Researcher: The target is the FdxN element excision controlling factor protein from Leptolyngbya sp. NIES-2104: MSDRRYRNIILGVLQEIVARFQSTDSVRTVPVFDEAHNQYQILEIGWDESGNRIFQPIIHLELLEGKIWIQENVTDIDLAKELLEWDVDASDIVLGLHSPSLRRFSEYAID

The starting design is a 71-residue minibinder: MSELEEAKEEVKEEGDKRSPYNKRPLKGFEVAEKEGLSEDLKTQLIYLAVMSQGMPLEEFNEKVKEIVEQA

Where do they meet?

Modeller: The structures and binding changes here are computer predictions, not laboratory measurements. The site centres on a target helix carrying S101, L102, R104 and F105, beside stretches around N73, L97 and E107. The binder's first three helices surround L102 and F105, with hydrogen bonds at the rim. Residues numbered 72 and above are the target's, and lower numbers here are the binder's.

Researcher: The first trial pairs Y21->H with M51->I. Which way does binding move?

Modeller: Neither way appreciably, in the prediction, so the start remains the running best. In helix 2, H21 touches V74 instead of N73 and T75. In helix 3, I51 keeps S106 but loses E107 and Y108. New contacts elsewhere, including a Q53 hydrogen bond to D78, may compensate.

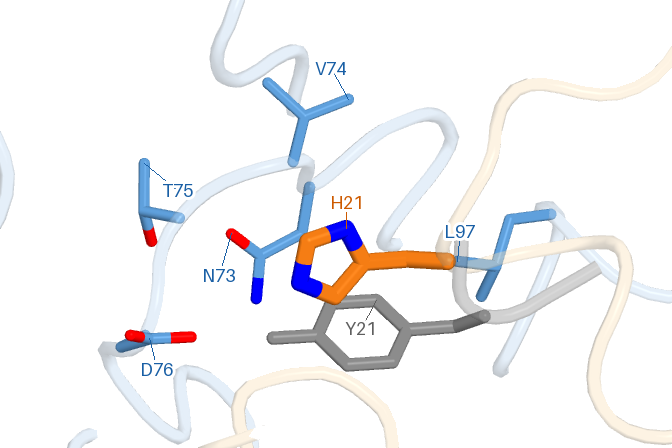
Y21->H near target N73, V74 and T75, with the old side chain gray, the new orange and target residues blue. The close-ups each come from a single predicted structure, whose polar contacts are dashed; the text follows the consensus of the predictions, so the two can differ.

Researcher: Do E10->K and F29->L enhance affinity over the running best?

Modeller: No, predicted affinity falls sharply, and no reliable pose emerges. E10 in helix 1 hydrogen-bonds to S99 and S101, while F29 in helix 2 only grazes L102. Lysine cannot accept hydrogen bonds from those serines, a plausible cause, though either swap could be responsible.

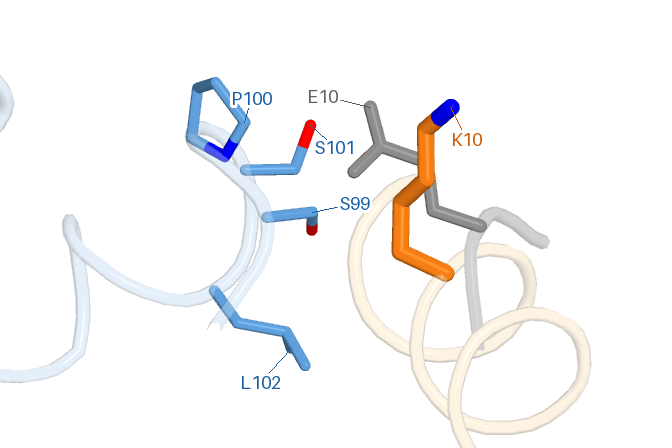
E10->K beside target S99, S101 and L102.

Researcher: Is binding lower or higher after L4->P?

Modeller: Lower, as modelled. This helix 1 position loses its contact with F105, and the binder shifts, separating E3 and E6 from R104. Proline probably both removes useful hydrophobic surface and disturbs the helix.

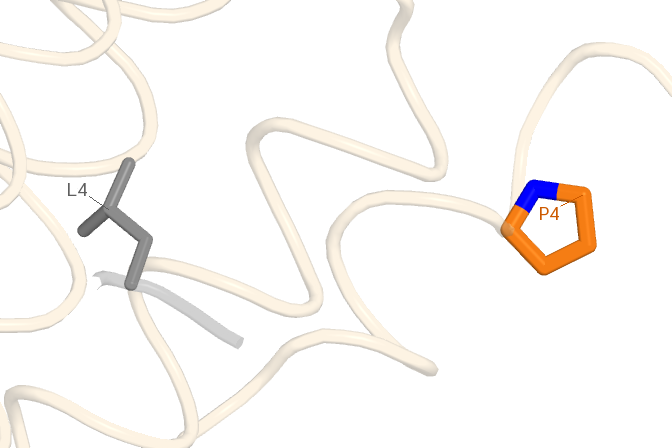
L4->P, with the old binder overlaid on the new pose.

Researcher: Is binding diminished with E10->D?

Modeller: No, it is predicted to improve, making this the running best. The shorter acid keeps the hydrogen bond to S101 but lets go of S99. Meanwhile E3 gains a salt bridge with R104 and Y21 a hydrogen bond to E72, so the benefit may come from how the whole interface settles.

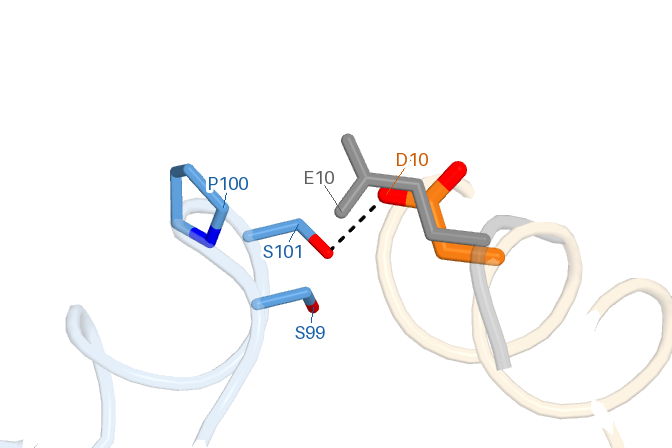
E10->D beside target S99, P100 and S101.

Researcher: In which direction do E6->K and Y21->V take binding?

Modeller: Predicted binding deteriorates. E6 in helix 1 rests against S101, which lysine hardly reaches. Valine gives up the tyrosine's contacts with E72, N73 and L97, presumably being too short and lacking a hydroxyl. The two effects cannot be separated.

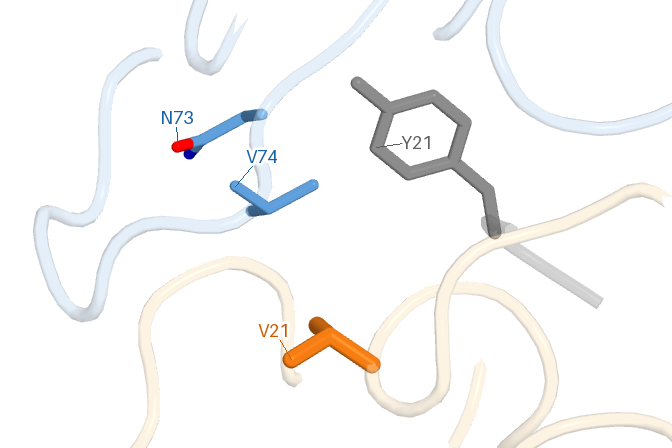
Y21->V near target N73 and V74, with the old binder overlaid on the new pose.

Researcher: Does P25->G give greater affinity?

Modeller: No, the computed affinity is far weaker. The proline in helix 2 sits against L102, and glycine has no side chain to replace it. Added backbone flexibility may also hurt.

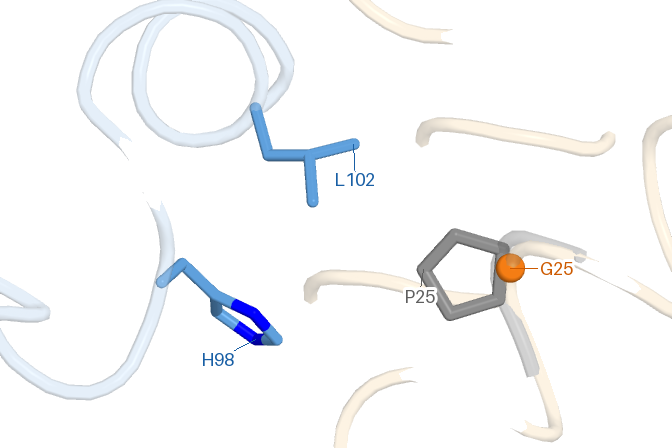
P25->G near target H98 and L102.

Researcher: After Q70->E, is binding higher or lower?

Modeller: Essentially the same in the prediction, so the swap is not kept. Neither residue makes lasting contact with the target from helix 4, which probably explains the indifference.

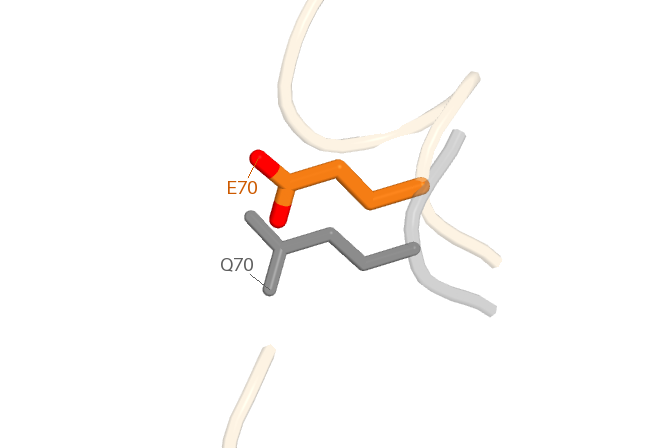
Q70->E, with no target residue near enough to draw.

Researcher: Does L4->F weaken binding?

Modeller: Yes, greatly, according to the model, which cannot place the binder with confidence. Leucine fits against F105, and an aromatic ring may be too bulky there. Together with the proline result, this suggests that shape matters as well as hydrophobicity.

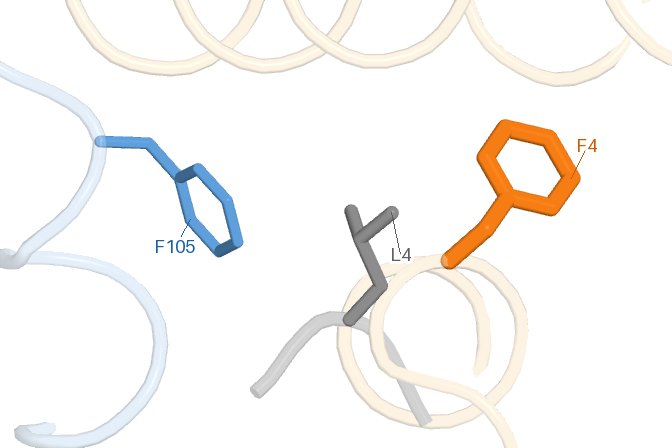
L4->F beside target F105.

Researcher: How does binding respond to I46->F?

Modeller: It is predicted to deteriorate severely, leaving no dependable pose. I46 meets F105 from helix 3. The larger ring probably crowds the space that the target's own ring needs.

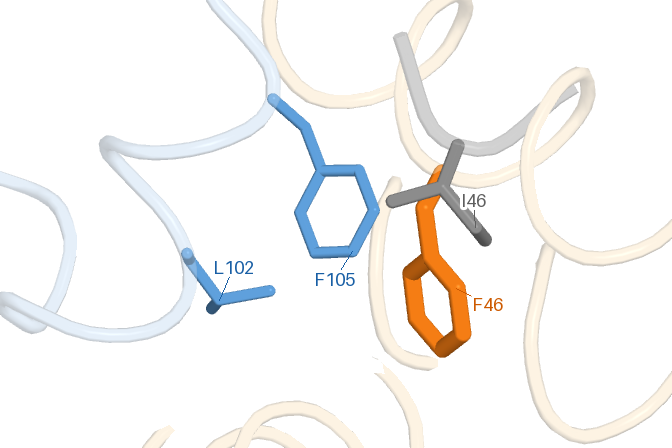
I46->F near target L102 and F105.

Researcher: Is affinity enhanced by E3->R with V50->A?

Modeller: No, expected affinity is much diminished, and the pose is uncertain. In helix 1, arginine replaces R104's salt-bridge partner with a like charge. In helix 3, alanine trims a side chain that touches both L102 and F105. Either could be costly.

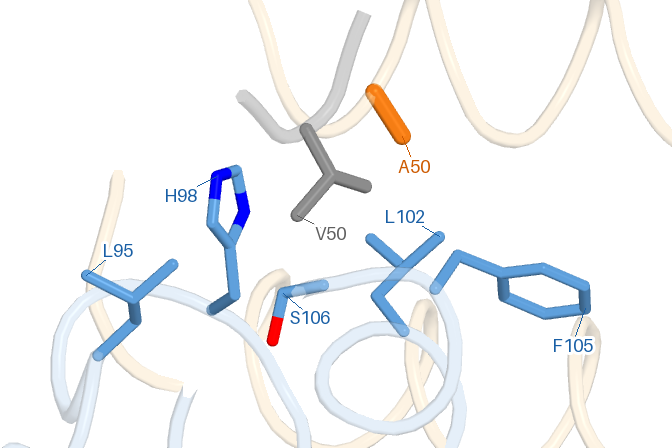
V50->A near target L102, F105 and S106, with the variant overlaid on the earlier pose.

Researcher: Does G28->V leave binding lower or higher?

Modeller: Much higher, by prediction, and it joins D10 in the running best. Neither glycine nor valine at this helix 2 position steadily touches the target, so direct contacts don't explain it. Valine may firm up the binder's own packing. Elsewhere, A7 regains L102 and D10 reaches S99, while the E3 salt bridge and Y21's contacts with E72 disappear.

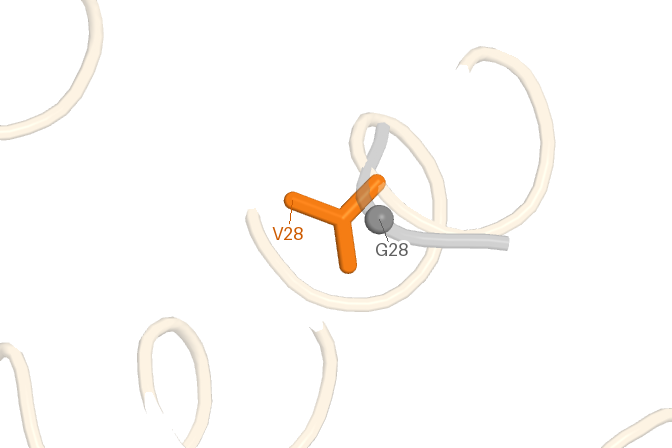
G28->V, with no target residue near enough to draw.

Researcher: Is binding reduced in the N22->K variant?

Modeller: Yes, the predicted loss is large. N22 in helix 2 hydrogen-bonds to the backbone of L97. Lysine instead leans on L97 and forms a salt bridge with E72, which apparently cannot replace that precisely placed bond.

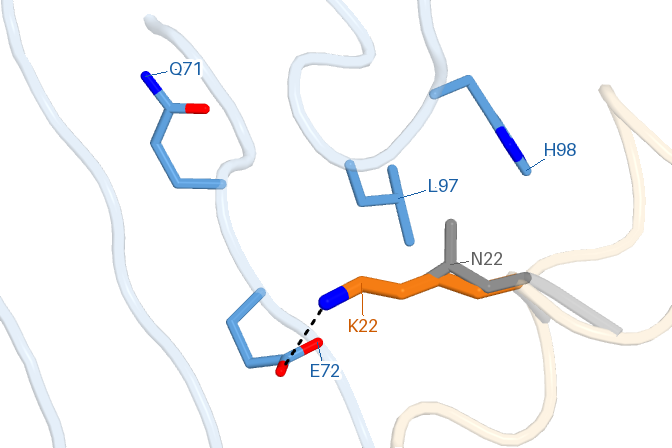
N22->K near target E72, L97 and H98.

Researcher: Which way does V11->F shift binding?

Modeller: Steeply downward, as computed. Valine in helix 1 nestles against L102, whereas phenylalanine finds no stable contact. E3, L4 and A7 lose contacts too, suggesting that the ring pushes this helix out of place.

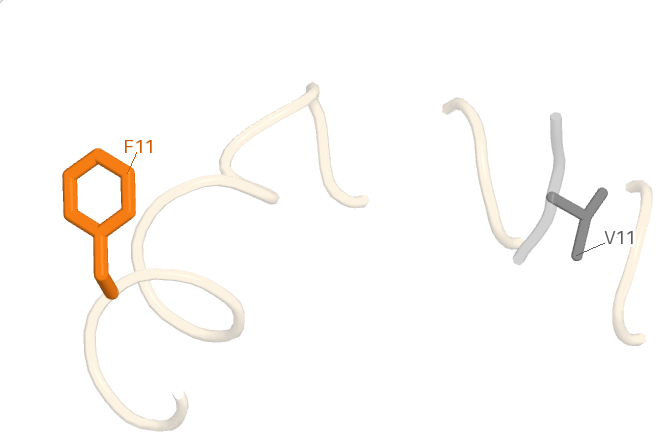
V11->F, with the old binder overlaid on the new pose.

Researcher: Does combining D10->E with S19->N raise affinity?

Modeller: No, modelled affinity drops. E10 keeps both serine bonds and adds one to the S101 backbone. In the loop, N19 keeps serine's bond to the N73 backbone and adds E72 and V74. However, A7 and E14 lose L102, so the extra rim contacts may come at the expense of central packing.

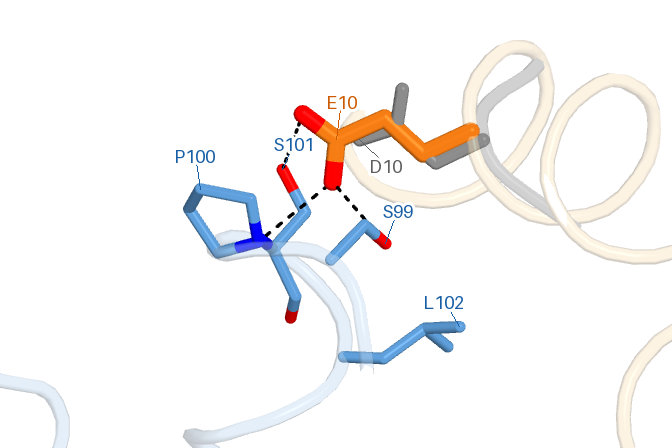
D10->E beside target S99, S101 and L102.

Researcher: Is binding higher or lower with M51->A?

Modeller: Far lower, the model predicts. Methionine stretches across S106, E107 and Y108, while alanine merely brushes D78. Covering that loop seems to need a larger side chain.

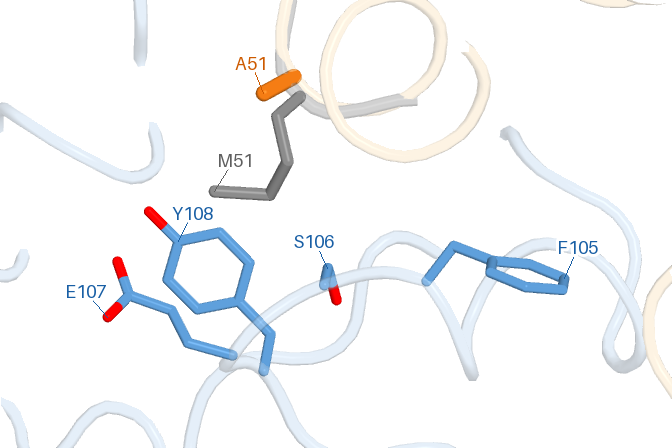
M51->A near target S106, E107 and Y108.

Researcher: Do E14->I and V50->Q diminish binding?

Modeller: Yes, predicted binding falls heavily, with no trustworthy pose. In helix 1, isoleucine cannot make E14's hydrogen bonds to H98 and the S99 backbone. Glutamine brings a polar group to where V50 meets L102 and F105. Both look unfavorable, but neither is tested alone.

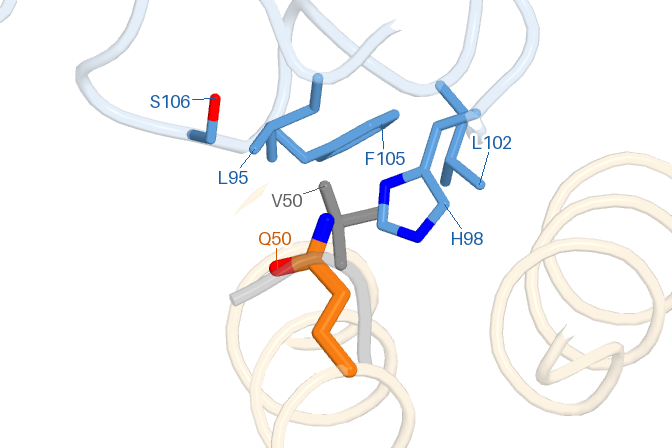
V50->Q near target L102, F105 and S106.

Researcher: Does S19->N with Y47->K show enhanced affinity over the running best?

Modeller: Yes, predicted affinity rises, and both swaps are kept. N19 again adds a hydrogen bond to E72 and contact with V74 while holding the N73 backbone. In helix 3, K47 stays against F105 but gives up tyrosine's contacts with S106 and E107, and V50 now reaches S106. Since N19 also appears in a pair that fares worse, neither swap earns sole credit.

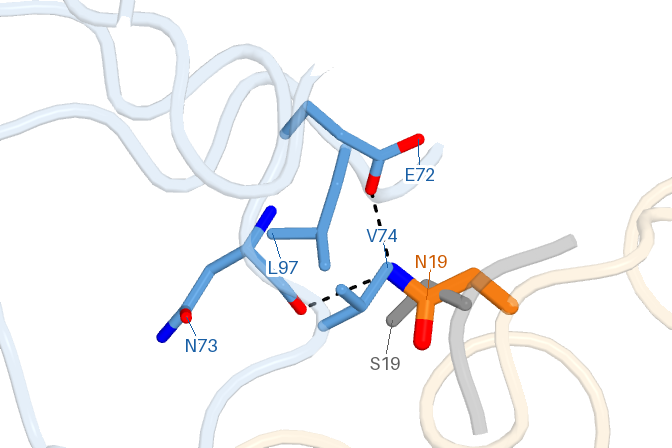
S19->N near target E72, N73 and V74.

Researcher: Which design is best overall?

Modeller: The one carrying E10->D, S19->N, G28->V and Y47->K, predicted with a confident interface to bind far better than the start: MSELEEAKEDVKEEGDKRNPYNKRPLKVFEVAEKEGLSEDLKTQLIKLAVMSQGMPLEEFNEKVKEIVEQA

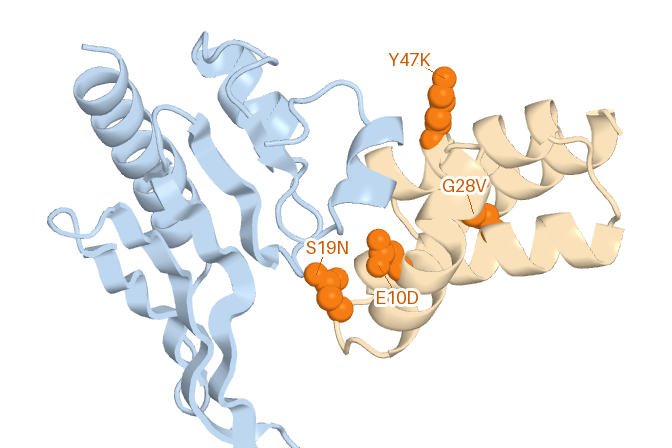
The final complex, with the target pale blue, the binder pale orange and changed side chains as orange spheres.

Researcher: What does this target want from a binder?

Modeller: The predictions favor snug, nonaromatic packing around L102 and F105, supplied by L4, V11, P25, I46 and V50, with a long M51 across S106 to Y108. Away from direct contact, they strongly prefer valine to glycine at 28.

At the rim they favor well-placed polar groups: a short acid at 10 for S99 and S101, and asparagine at 22 for the L97 backbone. E14 facing H98 and the N19 and K47 combination also fit, though their support comes from paired swaps.

They argue against phenylalanine at 4, 11 or 46, proline at 4, stripping the side chain at 25 or 51, and lysine at 22. Less certainly, they disfavor lysine at 10 and a smaller or polar residue at 50.